# Mutating a minibinder against a Burkholderiales GntR-type domain

The target was an HTH gntR-type domain-containing protein from Burkholderiales.

Target sequence: MPPQPSQLFSIVPGSTDPIYRQLVDQVRRLVAGGQLAPGDALPSVREVALQLAVNPMTVSKAYGLLELEGLLERRRGIGMIVADRPAGRGGASAAGERLALLRPTLERAAREARELELDPDTVLSLFTTILKESP

Starting binder sequence: GKIKELYKFMAKDPDEFEDFVFDEFGIENALELLDFADHVYDAFENGEPSKKEIEKLEKRYEKLRKKYGEESFEKLFDYFKKKQ

Computed backbone of the complex, before any changes:
Amino acid sequence: MPPQPSQLFSIVPGSTDPIYRQLVDQVRRLVAGGQLAPGDALPSVREVALQLAVNPMTVSKAYGLLELEGLLERRRGIGMIVADRPAGRGGASAAGERLALLRPTLERAAREARELELDPDTVLSLFTTILKESP
Amino acid sequence: GKIKELYKFMAKDPDEFEDFVFDEFGIENALELLDFADHVYDAFENGEPSKKEIEKLEKRYEKLRKKYGEESFEKLFDYFKKKQ
């Protein structure tokens, strides 16, 4: 059974990122981090739309983009399934992929820090604190 | 009209609507159609769309119909009307 949408997704309605992009990025991170493994089913478009109060066609668009890039597969009778990826090497290569997924968020934060004229060491200290805070 | 019917199809069963669109139009064409469907859905979810909004959506619908195949859209309406 697929996990519940609230266990997978967290939508920020006021974000500068459109909802479909938030969904796409979150699926990418969950797969890269191993929380979604090849063969795992994602929740249906209806379930996501209902539980997250989002337009179901936005969810469909996000799933379609992930299918186009090969991360998800559509399986008749089941829904969207995490696709098998080429056999990869663990370790640094996998960590590099996860870091690359985080990079755009950090670049945005850095731009904002420069706009606020914050000292880089102060920003790094703040980020370290944030990483140590419980979710 | 056609726009309101499309909204009703999506609202009743979005998973089946998505499956049909992907099956009938293929993944690359389906993405543009789902973007259009996204706008149709939003137009009705925030109250009834104005006549101007409906006209704009109808013009876009006709362009997509000509671009991706009038027969495929007829199949779509036939399929989902039978499920009502």

All structures and effects on binding described here were inferred by computation, not observed in experiments.

## Helix 3 beside target N55 and P56

The first design made Y41T in binder helix 3, where the tyrosine lay against target N55 and P56. The predicted outcome for engagement of the target was a loss. The variant could not be placed reliably, perhaps because a short threonine cannot cover the surface that an aromatic ring does.

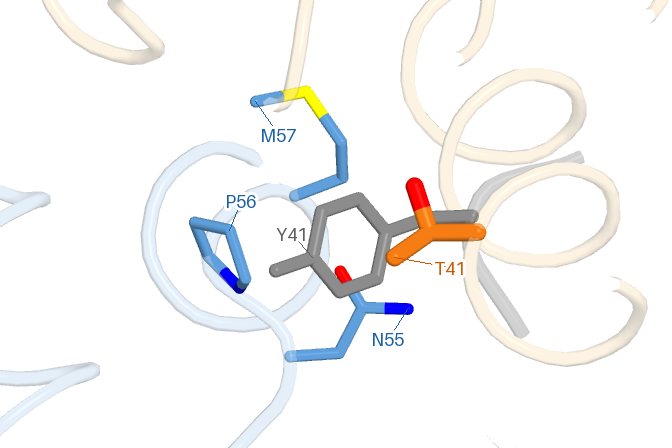
Y41T beside target N55, P56 and M57, with the old side chain gray, the new one orange and target residues blue. In every panel, a dashed line is a polar contact in that particular model; the text counts only contacts that most of the models share.

## Helix 2 and the target's arginines

Binder E18, which touched target S60 and formed a salt bridge with R74, was next changed by E18R. Binding was predicted to be far better, and this became the working design. The arginine kept the S60 contact and reached target M80, although it sat near the like charge of R74. Binder D15 also gained contact with target S44, and binder F22 with E67. Charge pairing could not explain the gain, which suggested that glutamate had suited this spot poorly despite its salt bridge.

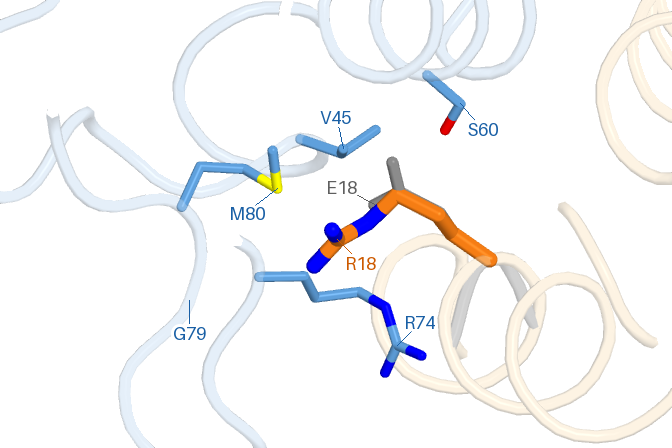
E18R near target S60, R74 and M80, with the old binder superposed on the new pose.

E16Q and D19N together neutralized two helix 2 acids. E16 had no persistent partner, while D19 paired with target R74. The binder's modelled hold was about unchanged, and the pair was not kept. Q16 stayed free and N19 only grazed R74, while binder F22 lost contact with R74 and D23 lost its bridge to R76. Those interactions were apparently dispensable here.

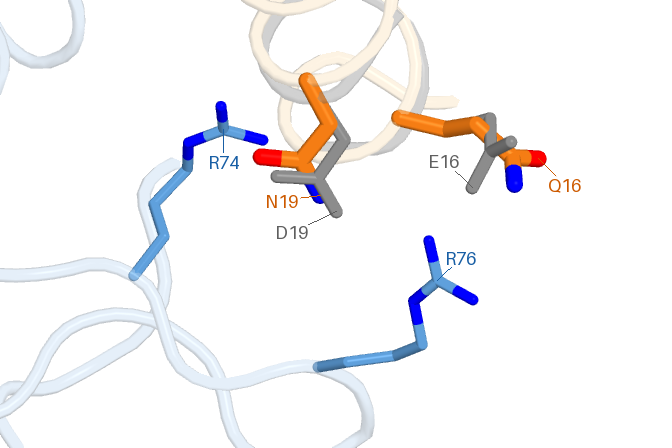
E16Q and D19N with target R74 and R76.

E16K reversed the charge of that same unengaged glutamate. The complex was expected to form about as readily, so the working design stood. The lysine found no lasting partner either, which probably explained the tolerance.

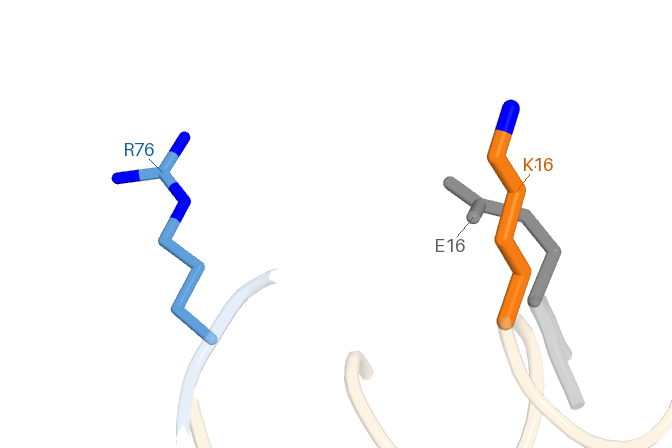
E16K with target R76.

D23E lengthened a helix 2 aspartate that bridged target R74 and R76. The computed result was a large loss. E23 made no steady contact, and the start of helix 2 resettled: binder A11, P14 and D15 gained hydrogen bonds to target R46 or S60, while P14 lost its packing against R46 and D15 lost S44 and its bond to the V45 backbone. In this background, the longer acid seemed to favor a shifted, poorer pose.

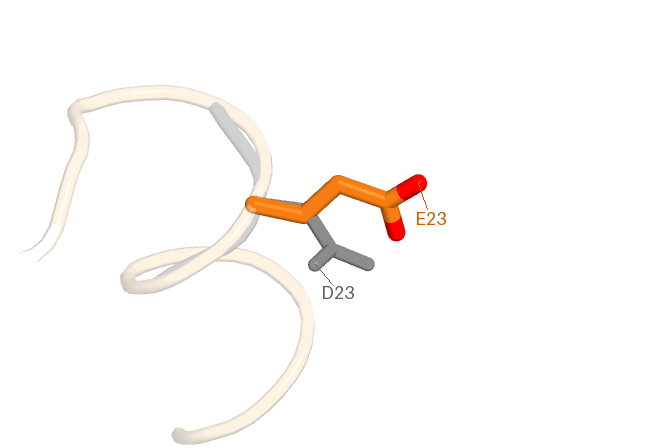
D23E, with the old binder superposed on the new pose and no target residue near enough to draw.

## The helix 1–helix 2 turn, by target V45, R46 and M57

E16D and F17L paired a change at the free glutamate with replacement of a phenylalanine resting on target M57. Binding was predicted to be poorer. D16 remained unengaged and L17 still met M57. Given the tolerance at position 16, a less complete fit of leucine against the methionine was the likelier cause, though it was not tested alone.

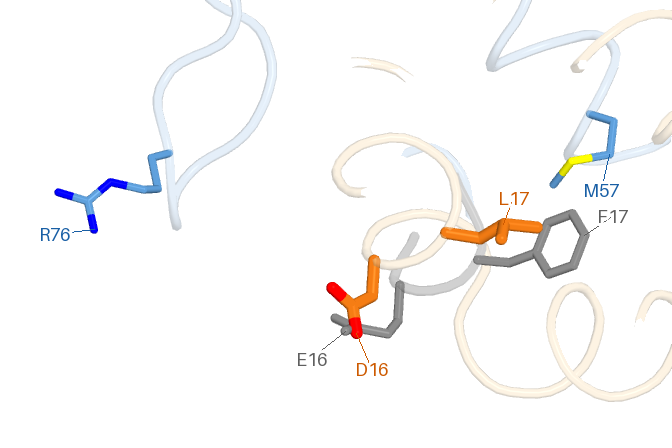
E16D and F17L with target M57 and R76.

The next design combined D13E, at a loop residue that only brushed target R46, with D19K, at the acid paired with target R74. The predicted hold was far weaker, and no dependable binding geometry emerged. A lysine facing the arginines could repel them where neutral asparagine had not, but the loop mutation may also have contributed.

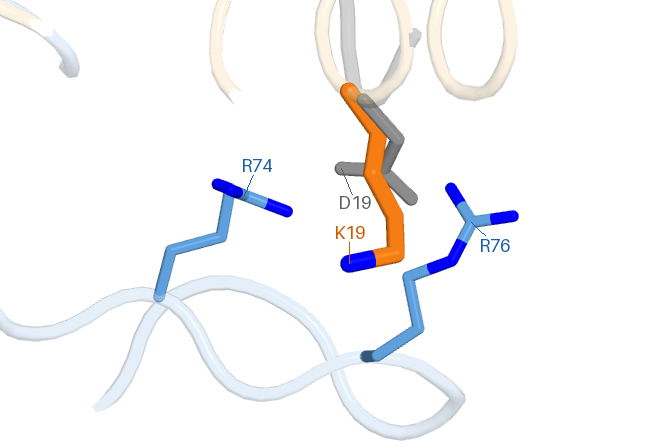
D19K near target R74 and R76, with the variant superposed on the earlier pose.

P14R replaced the proline at the start of helix 2, which nestled against target R46 and P56. The complex was expected to form far less readily. The variant had no trustworthy pose. A long cation probably fitted badly into this snug site beside R46, and the proline's rigidity may also have shaped the turn.

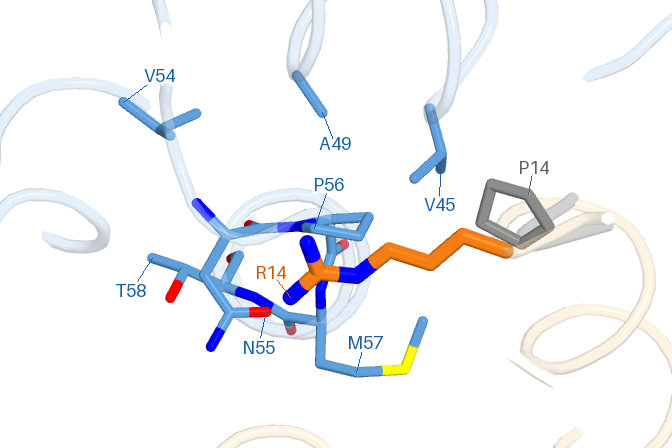
P14R near target V45, N55, P56 and M57, with the variant superposed on the earlier pose.

M10F and D15E enlarged two binder residues. M10, in helix 1, touched target M57, while D15 contacted S44 and V45 and hydrogen-bonded to the backbone of V45 and R46. The predicted effect on engagement was a large loss, with the binder's placement left uncertain. Either a rigid ring crowding M57 or a carboxylate overshooting the backbone amides could have been responsible.

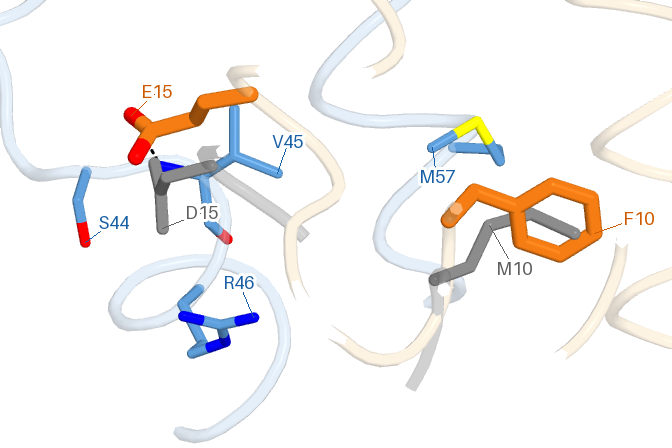
M10F and D15E with target S44, V45, R46 and M57.

M10L changed only the methionine lying against target M57. Binding was computed to be poorer. Leucine kept that contact, but the distant bridge from binder D23 to target R76 disappeared. The flexible, unbranched methionine may fit best here, although the local contacts did not show why.

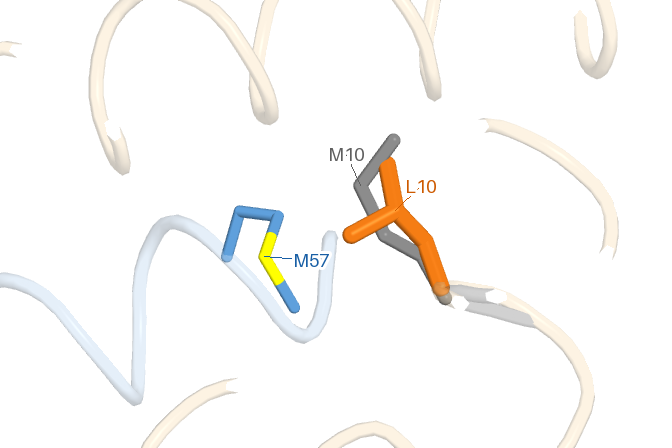
M10L with target M57.

D15Q, at the aspartate gripping the target's V45–R46 backbone, came with I27L, at a helix 3 residue lying across target G64, E67 and L68. The modelled hold was far weaker. Q15 retained V45 but lost S44 and R46, and L27 lost G64. Binder K12 and P14 also let go of R46, and R18 of M80. Both designs that lengthened D15 had fared badly, hinting that a short acid suits this site, though each carried another mutation.

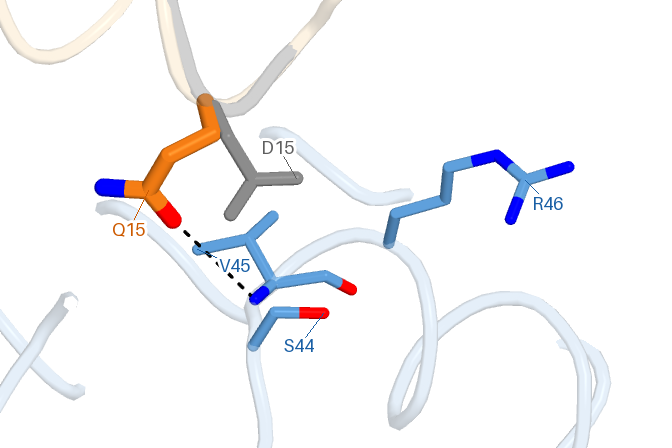
D15Q with target S44, V45 and R46.

## Helices 2 and 3 along the target's P56–L68 helix

D38E extended a helix 3 aspartate that hydrogen-bonded to target N55 and T58 and formed a salt bridge with K61. The complex was predicted to form more readily, and this became the working design. Glutamate kept the backbone hydrogen bond to N55, the T58 bond and the K61 bridge. It gave up the other bond to N55 but now lay against M57 and T58, and that closer packing plausibly supplied the gain.

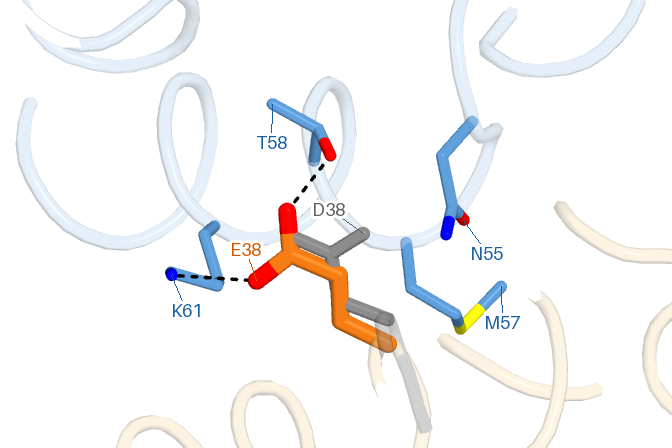
D38E with target N55, M57, T58 and K61.

R18A and F22V trimmed two large helix 2 side chains. R18 had touched target S60 and M80, and F22 had covered G64, E67 and R74. The predicted outcome was an improvement, and both were carried into the working design. A18 only skimmed S60 and R74, while V22 rested on R74. Binder D19 gained packing against R74 and L31 against L68, whereas D23 lost its R74 bridge and L34 its K61 contact. Less bulk, or removal of the positive charge beside R74, may have let the helices seat better, but the two mutations' effects could not be separated.

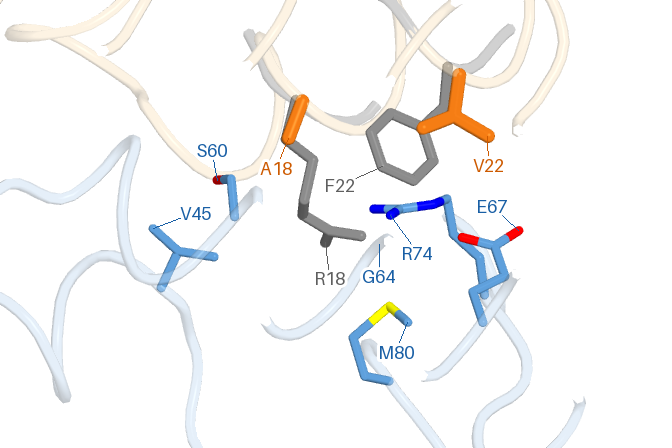
R18A and F22V with target S60, G64, E67, R74 and M80.

D35E and Y41K altered the helix 3 acid paired with target K61 and the tyrosine covering N55 and P56. Binding was predicted to be far poorer, and the variant found no credible pose. This echoed Y41T and again suggested a need for the ring, although D35E could have shared the blame.

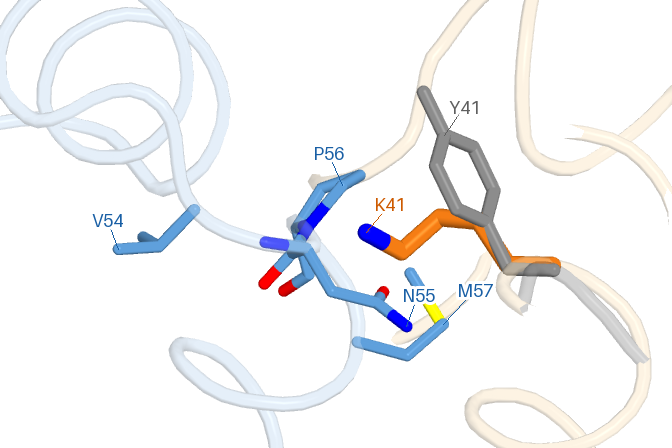
Y41K near target N55, P56 and M57, with the variant superposed on the earlier pose.

## Polar contacts with target R76, K61 and R46

D23E was then made in the current working design, where the aspartate touched and bridged only target R76. The computed hold was about unchanged, and the mutation was not kept. Glutamate preserved both interactions. Its earlier cost therefore seemed to depend on context, perhaps because D23 had then been bridging R74 as well.

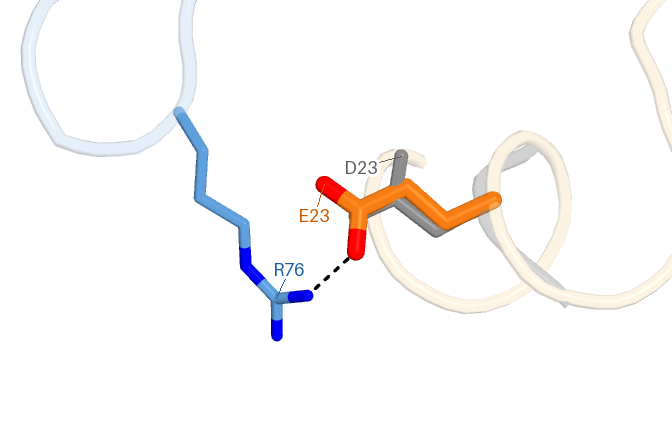
D23E with target R76.

E16M removed an acid that by now bridged target R76, and the accompanying E38S shortened the residue engaging N55, M57, T58 and K61. The complex was expected to form about as readily, leaving the working design in place. M16 had no stable partner, and S38 kept only the backbone bond to N55 and the M57 contact. Unless the mutations offset each other, meeting M57 may have mattered more at position 38 than bridging K61.

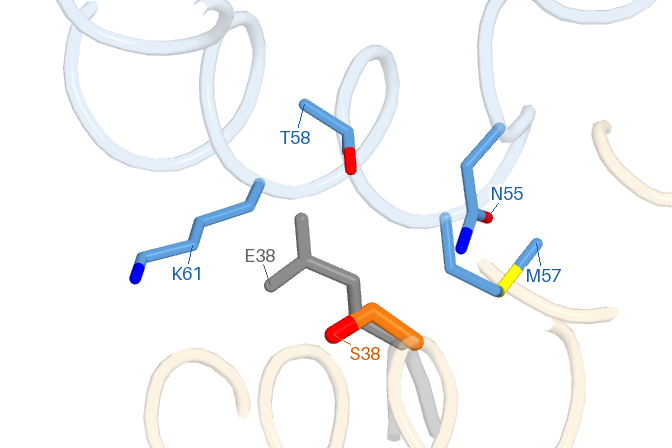
E38S with target N55, M57, T58 and K61.

K12N replaced a helix 1 lysine whose backbone hydrogen-bonded to target R46. The predicted outcome was essentially no change, and it was not adopted. The bond survived, as one might expect of a main-chain contact, while binder E28 lost touch with target L68.

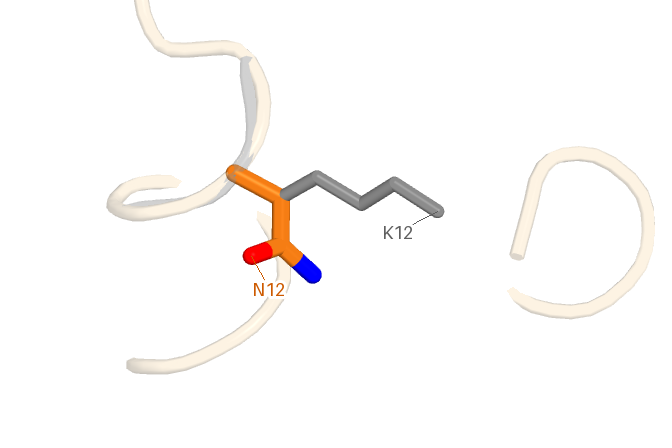
K12N, with no target residue near enough to draw.

## What the target wants from a binder

The best design differed from the start by E18A, F22V and D38E. It was predicted to bind far better, with a confidently modelled interface.

Final binder sequence: GKIKELYKFMAKDPDEFADFVVDEFGIENALELLDFAEHVYDAFENGEPSKKEIEKLEKRYEKLRKKYGEESFEKLFDYFKKKQ

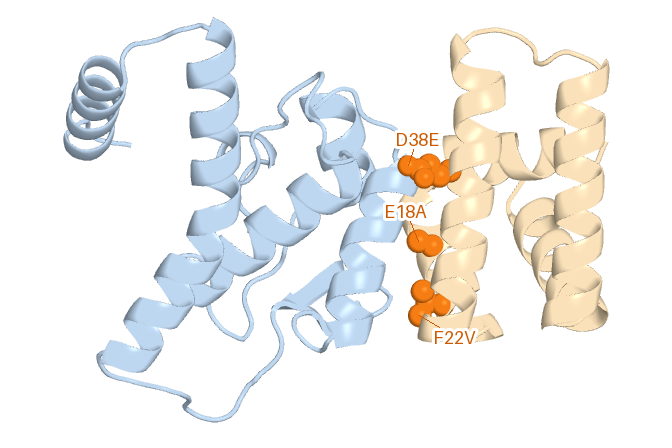
The final complex, with the target pale blue, the binder pale orange and the side chains changed from the start as orange spheres.

The predictions favored close coverage of target N55, P56 and M57, with methionine at binder position 10, proline at 14, tyrosine at 41 and probably phenylalanine at 17. Aspartate appeared to suit position 15, against the target's V45–R46 backbone. Glutamate beat aspartate at 38, although serine was tolerated alongside E16M. Binder I27 and L31 provided aliphatic cover around target G64 and L68, but their contributions were never isolated.

Near target R74, the predictions favored small side chains at 18 and 22, taken as a pair. Acids at 19 and 23 complemented R74 and R76, yet individual salt bridges were often expendable, and positions 12 and 16 looked permissive. The predictions argued against glutamate at 18, arginine at 14, leucine at 10 and loss of the ring at 41. On evidence from paired mutations only, they also disfavored a longer residue at 15 and lysine at 19.